User: The target is cytochrome c oxidase assembly factor 6 from Paragonimus, with this sequence: MNTKLLKKSGREKCWSARDVYWNCVTQILSQPENAQLTEPEVRKKCSKERELYEDACPGVWVTLFDQKREFELFKAQKFEEDLKSAMTGRRTG

The starting design is a 67-residue minibinder: SLEEEAEKALENFAKAFKEGDIEKLEKAIEELIRLKEAFKDAGLDMTEDFAEMIDIGREKIKFKAAQ

Predicted starting complex, target first:
Amino acid sequence: MNTKLLKKSGREKCWSARDVYWNCVTQILSQPENAQLTEPEVRKKCSKERELYEDACPGVWVTLFDQKREFELFKAQKFEEDLKSAMTGRRTG
Amino acid sequence: SLEEEAEKALENFAKAFKEGDIEKLEKAIEELIRLKEAFKDAGLDMTEDFAEMIDIGREKIKFKAAQ
Repeated sequence: MNTKLLKKSGREKCWSARDVYWNCVTQILSQPENAQLTEPEVRKKCSKERELYEDACPGVWVTLFDQKREFELFKAQKFEEDLKSAMTGRRTG
Repeated sequence: SLEEEAEKALENFAKAFKEGDIEKLEKAIEELIRLKEAFKDAGLDMTEDFAEMIDIGREKIKFKAAQ
């Protein structure tokens, strides 16, 4: 691990840049005209924020935070699919 | 060093997490738990960061087991 995260100021810089990037992504995808955008397309729209995020955080931590975000989105999607299936009564339809 | 150990352990965790290999992920979590305590004992302020990864790793194992 490089030394960027051993000091509080380095962690805060990394976490802030991470949050700025993911807030940009969330804002883009919250707009209905953008809901169909692929990950590369959204990343391109937030490319400045992505660059700052990758510069501020050690590479392994960028990987871990990306994986955490993807897993949280996967859990949310699966919960919605399970809830929708339970409410629609697939057996009748 | 402790820092080098942590970097390798986090890389192994990220790989195991991506692959969904439960046995490797369990081993990676055990290393993160050990490092969390070692960092705490050394007075290094990283305890919550390790705990977060441990928690997410455990959640992924739980999800895989439920499939």

Where does it sit on the target?

Reply: None of these binders has been made or tested; all structures and outcomes are predictions. The binder's first and third helices cover a helical stretch of the target, where hydrophobic V60, W61, L64, F71 and F74 lie among Q67, K68 and K75. A binder loop reaches the target's N-terminal region, near L5 and R11.

User: The first trial makes the binder substitutions I56E and F63I. I56 rests against target K68 and F71, and F63 against target F71, F74, K75 and K78. True or false: the variant no longer binds as well as the start.

Reply: True, it is predicted to bind less well. I63 reaches only target F71. E56 takes over binder E52's salt bridge to target K68, but lies near the like-charged target E72. Both lost packing and repulsion may contribute.

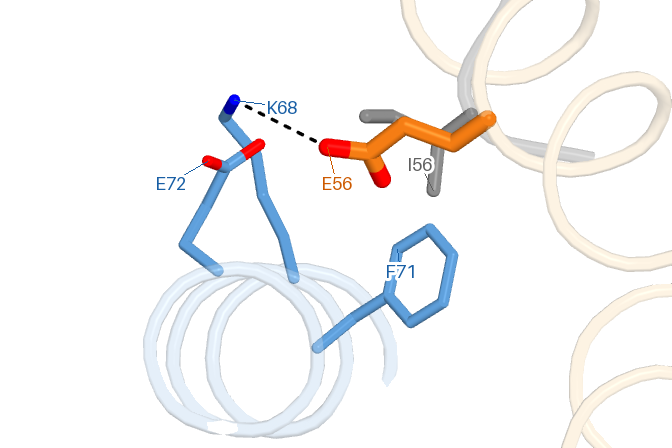
I56E beside target K68, F71 and E72, with the old side chain gray, the new one orange and target residues blue. Throughout, dashed lines are the polar contacts of just the one model drawn; the discussion ignores those that don't recur across predictions.

User: Next come E7L, M53A and I56V. E7 hydrogen-bonds to the backbone of target M1, M53 touches target W61 and L64, and I56 meets target K68 and F71. Is this bad news for binding?

Reply: Yes, the prediction is bad news. L7 moves to target V60, A53 has no steady contact, and V56 keeps only target K68. The smaller side chains probably underfill the hydrophobic interface.

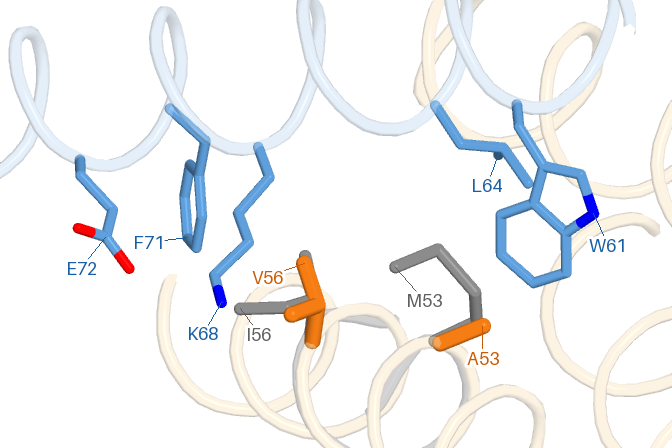
I56V and M53A with target W61, L64, K68 and F71.

User: F17 lies against target Q67 and F71, and I56 against target K68 and F71. Does F17M with I56E make the binder stick better?

Reply: No, predicted binding is far worse, with no reliable placement from which to read contacts. Both trials containing I56E lose, which suggests that a charge fits poorly there, though neither isolates it.

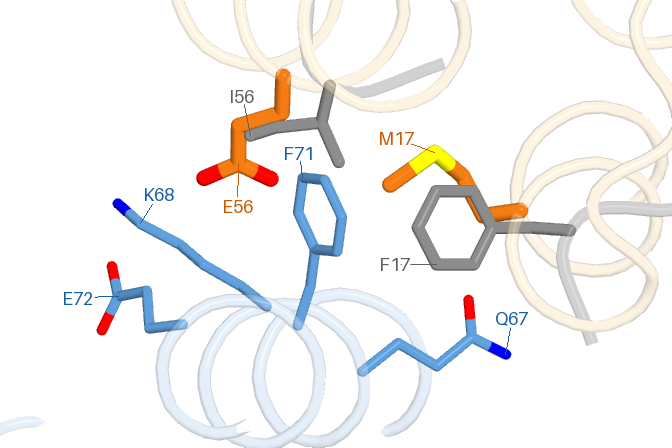
I56E and F17M with target Q67, K68, F71 and E72.

User: F17Q changes that same neighbour of target Q67 and F71, while D49S changes a residue touching target W61. Claim: this variant and the start bind about equally. True or false?

Reply: False; the variant is predicted to bind better, and becomes the working design. Q17 hydrogen-bonds to target Q67, S49 still touches target W61, and binder M46 and M53 gain packing on target W61 and F65, respectively. The new bond may help, as may removing a charge beside an aromatic ring.

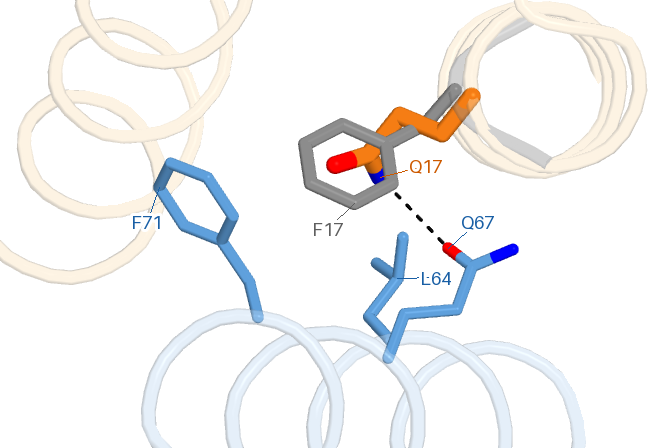
F17Q with target L64, Q67 and F71.

User: A14's backbone hydrogen-bonds to target Q67, and E52 forms a salt bridge with target K68. Is binding better after A14P and E52D, or not?

Reply: Not. It is computed to be far worse, with no trustworthy pose. Proline lacks the backbone NH that a helix needs and may distort the first helix, while the shorter aspartate may struggle to reach the lysine.

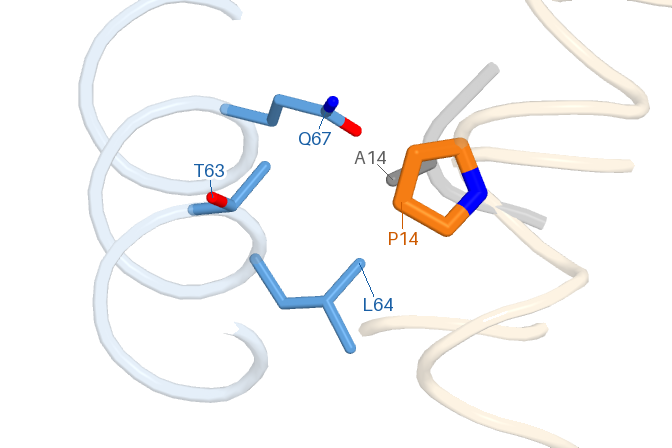
A14P with target T63, L64 and Q67.

User: E59 touches target F71 and pairs with target K75, K62 has no steady partner, and F63 contacts target F71, F74, K75 and K78. True or false: with E59M, K62E and F63Y, binding falls below that of the working design.

Reply: True, predicted binding falls a long way. No convincing complex emerges. Losing the salt bridge might matter in this design, but the three effects cannot be separated.

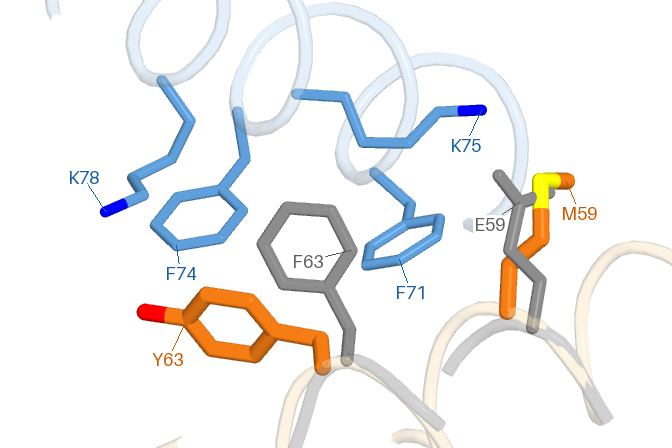
F63Y and E59M with target F71, F74, K75 and K78.

User: A14 has its backbone bond to target Q67, K18 grazes the same residue, and F50 makes no lasting target contact. Are A14H, K18L and F50I bad news?

Reply: Yes, modelled binding is far worse, and the binder's position is uncertain. Histidine may crowd a spot where alanine fits, or F50I may disturb the binder's own packing.

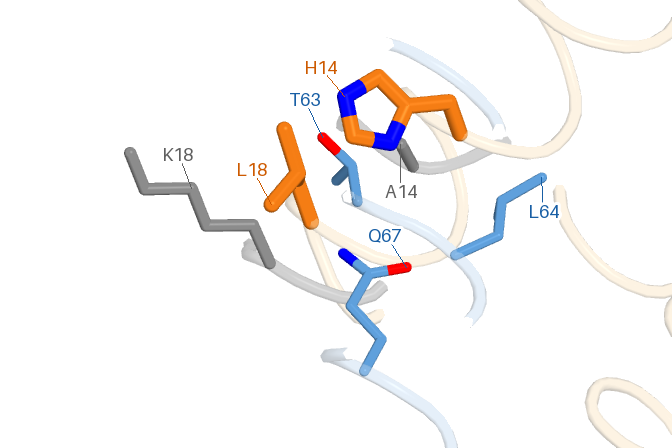
A14H and K18L with target T63, L64 and Q67.

User: E3 brushes target L6, E7 hydrogen-bonds to the backbone of target M1, and Q17 to target Q67. Do E3F, E7Y and Q17L make the binder stick better?

Reply: No, they make predicted binding much worse, leaving no dependable pose. Replacing three polar residues with greasier ones may sacrifice hydrogen bonds without supplying useful packing.

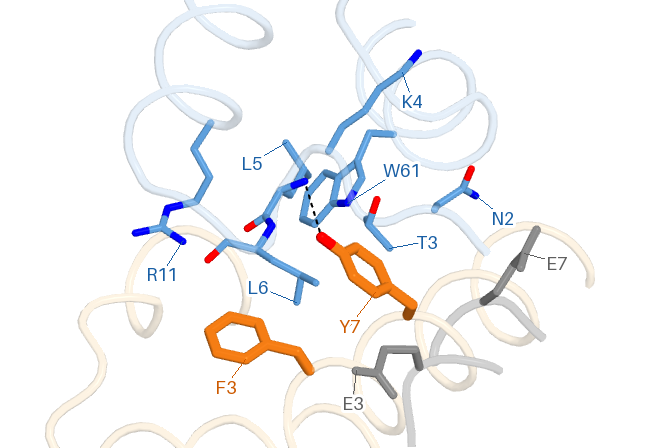
E7Y and E3F with target N2, T3, L5, L6 and W61.

User: E11 contacts target V60, M46 sits against target L5 and W61, and E59 pairs with target K75. Claim: the E11H, M46E, E59K variant and the working design bind about equally. True or false?

Reply: False; the variant is expected to bind far worse and cannot be placed with confidence. Plausibly, K59 repels target K75, and E46 brings a charge into hydrophobic surroundings.

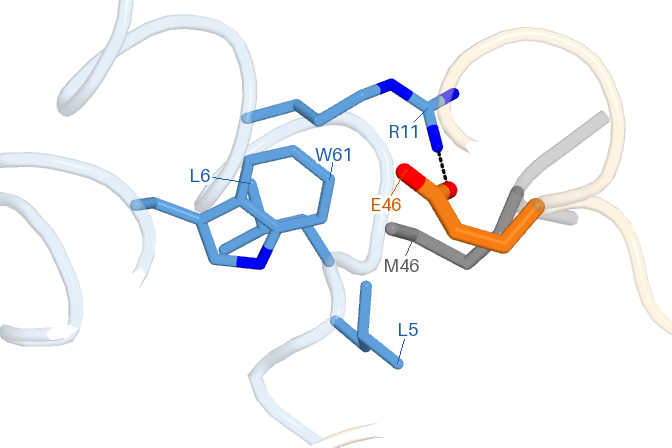
M46E with target L5, L6, R11 and W61.

User: F13 leans on target L64, and M46 on target L5 and W61. Is binding better after F13Y and M46I, or not?

Reply: Not. The prediction is worse. Y13 keeps target L64, while I46 exchanges target W61 for L6. Binder S49 gains target W15, but binder Q17 loses its hydrogen bond to target Q67. In this pose, the losses seem to outweigh the gains.

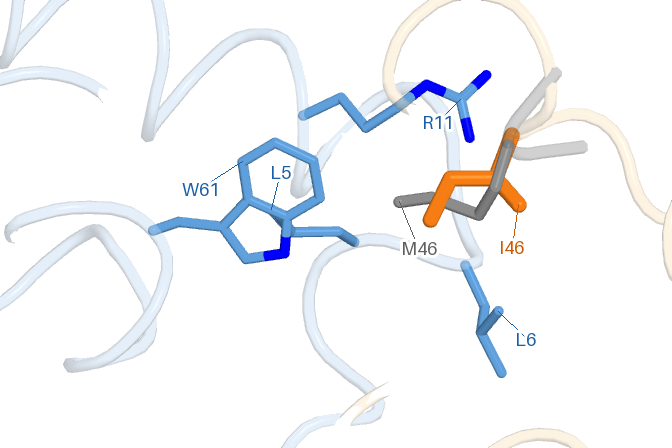
M46I with target L5, L6, R11 and W61.

User: E3 only skims target L6, and A6 has no regular target contact. True or false: with E3W and A6P, the binder no longer binds as well as the working design.

Reply: True, it is predicted to bind far less well. W3 finds no steady partner, while P6 touches target M1. These contacts hardly explain the drop; proline may be disrupting the first helix.

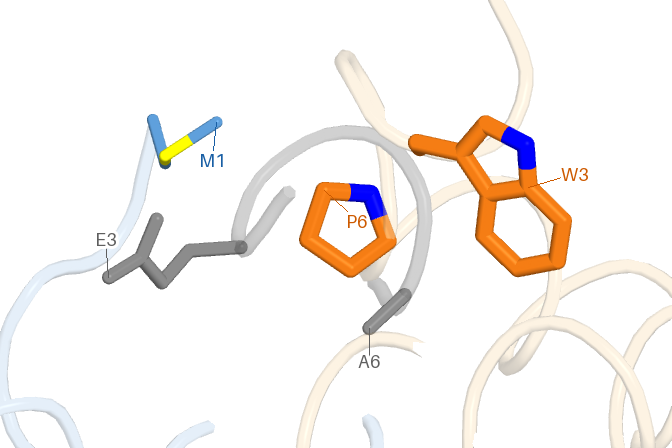
E3W and A6P near target M1, with the old binder laid onto the new pose.

User: L10 packs against target V60, W61 and L64, Q17 bonds to target Q67, and M46 touches target L5 and W61. Are L10I, Q17F and M46G bad news for binding?

Reply: No, the prediction is good news, and this becomes the working design. The pose shifts: I10 meets target N2, the restored F17 covers target L64 and Q67, and G46 forms a backbone-to-backbone hydrogen bond with target L6. Binder E7, A14 and K18 gain target T3, V60 and T63, respectively, though backbone bonds to target Q67 and R11 disappear. Glycine may let the loop approach more closely, but no single substitution can take the credit.

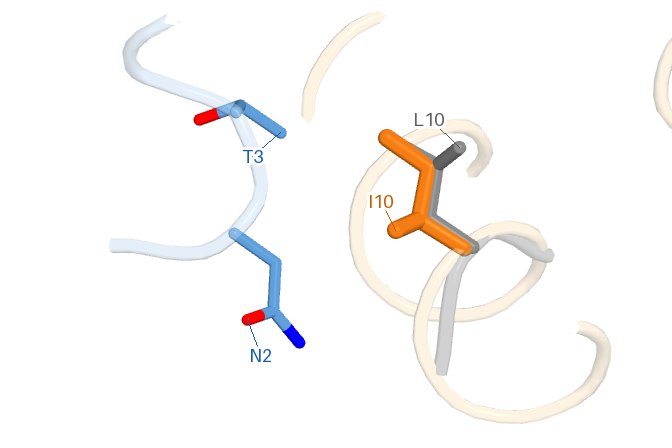
L10I near target N2 and T3, with the old binder laid onto the new pose.

User: G46 has that bond to target L6. S49 now bonds to the backbone of target L5 and touches target W61, while E52 contacts target W15, W61 and F65 and pairs with target K68. Do G46Y, S49Y and E52V make the binder stick better?

Reply: No, computed binding is far worse. The pose moves again, and Y46 touches target L5 without the former backbone bond. Y49 hydrogen-bonds to target W61 and the backbone of target K4, but V52 retains only target W61. The bulky tyrosines probably displace the loop, while valine gives up both reach and charge.

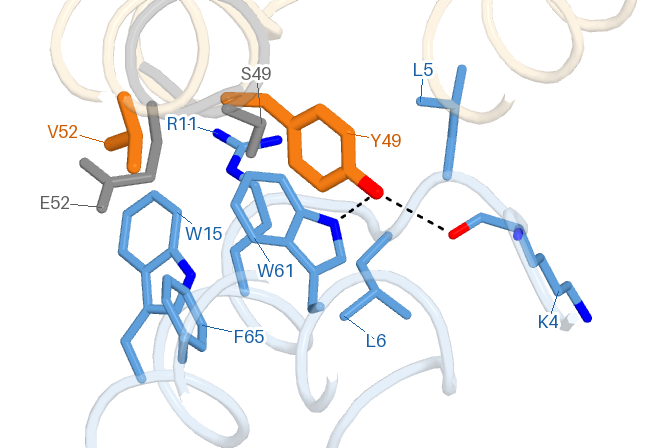
S49Y and E52V with target K4, L5, R11, W15, W61 and F65.

User: E11 grazes target N2, K62 has no steady contact, and F63 rests on target F71 and F74. Claim: the E11S, K62E, F63Y variant and the working design bind about equally. True or false?

Reply: True, about equally in the predictions, so the working design stays. All three positions keep their contact patterns, with tyrosine apparently supplying the same ring packing. Binder E7 gains bonds to the backbone of target N2 and T3, perhaps offsetting binder E52's lost salt bridge.

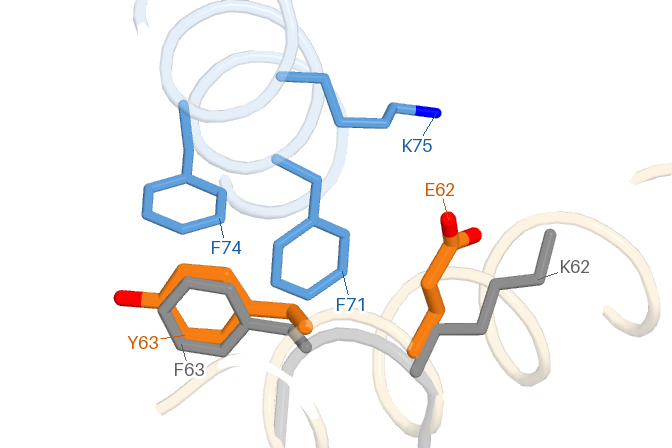
F63Y and K62E with target F71, F74 and K75.

User: F13 touches target L64, while E59 contacts target F71 and pairs with target K75. Is binding better after F13Y and E59P, or not?

Reply: Not. It is predicted to be much worse, with no credible pose. Proline probably distorts the third helix, besides removing the charge. F13Y appears in an earlier loss too, but is never tried alone.

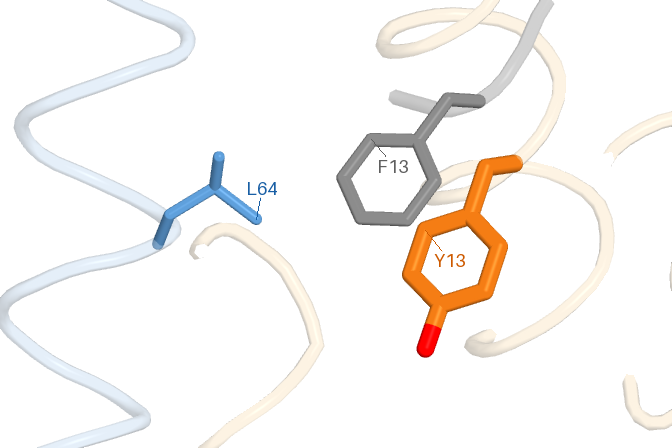
F13Y beside target L64, with the variant laid onto the earlier design's pose.

User: M53 lies against target W61, E59 meets target F71 and K75, and F63 covers target F71 and F74. True or false: with M53L, E59M and F63Y, the binder no longer binds as well as the working design.

Reply: False; it is predicted to bind about as well, and the working design is unchanged. L53 and Y63 preserve their contacts, while M59 lies along target K68 and F71, which may compensate for the missing salt bridge. E59M and F63Y belonged to a large loss before the pose shifted, so their effects seem to depend on context.

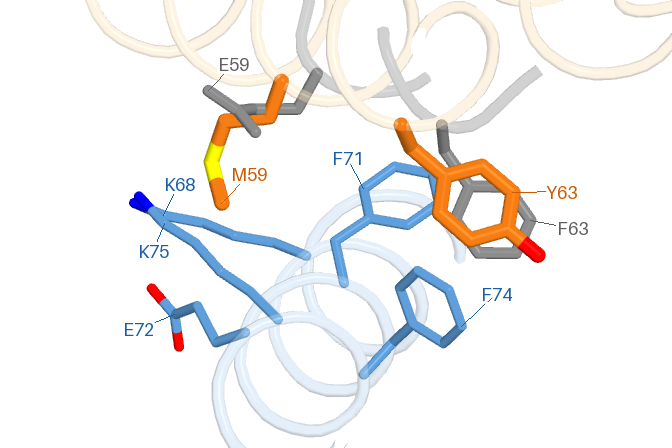
E59M and F63Y with target K68, F71, F74 and K75.

User: Which design comes out best overall?

Reply: The working design carrying L10I, M46G and D49S, with position 17 back at phenylalanine. It has a confidently modelled interface and is predicted to bind better than the start. Its sequence is: SLEEEAEKAIENFAKAFKEGDIEKLEKAIEELIRLKEAFKDAGLDGTESFAEMIDIGREKIKFKAAQ

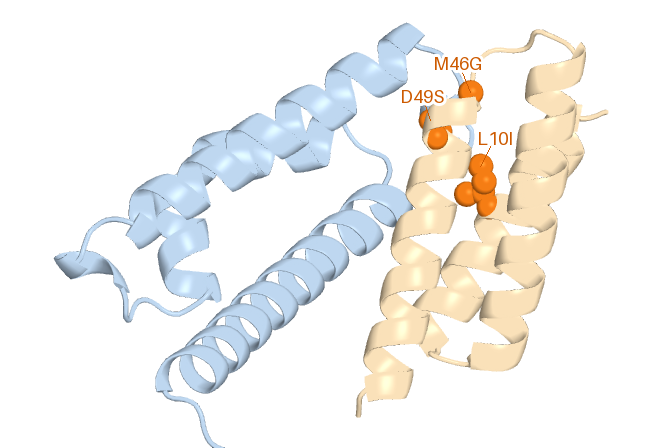
The final complex, with the target pale blue, the binder pale orange and side chains that differ from the start as orange spheres.

User: What does this target want from a binder?

Reply: The predictions favor hydrophobic cover along the target's helical face: binder F13 and F17 on target L64, methionine or leucine at 53 on target W61, isoleucine at 56 on target L64, F65 and K68, and an aromatic ring at 63 on target F71 and F74.

They also favor small residues at binder 46 and 49, where glycine and serine hydrogen-bond to the backbone of target L6 and L5. Acidic side chains complement the target's positive charges: binder D45 and E48 pair with R11, E52 with K68, and E59 with K75, although the last two bridges can each be traded for other contacts.

They disfavor proline in the binder's helices, bulk at 14, 46 and 49, glutamate at 46 or 56, lysine at 59, and shrinking 53 and 56 together. Every trial combines substitutions, so these preferences for individual positions remain inferences.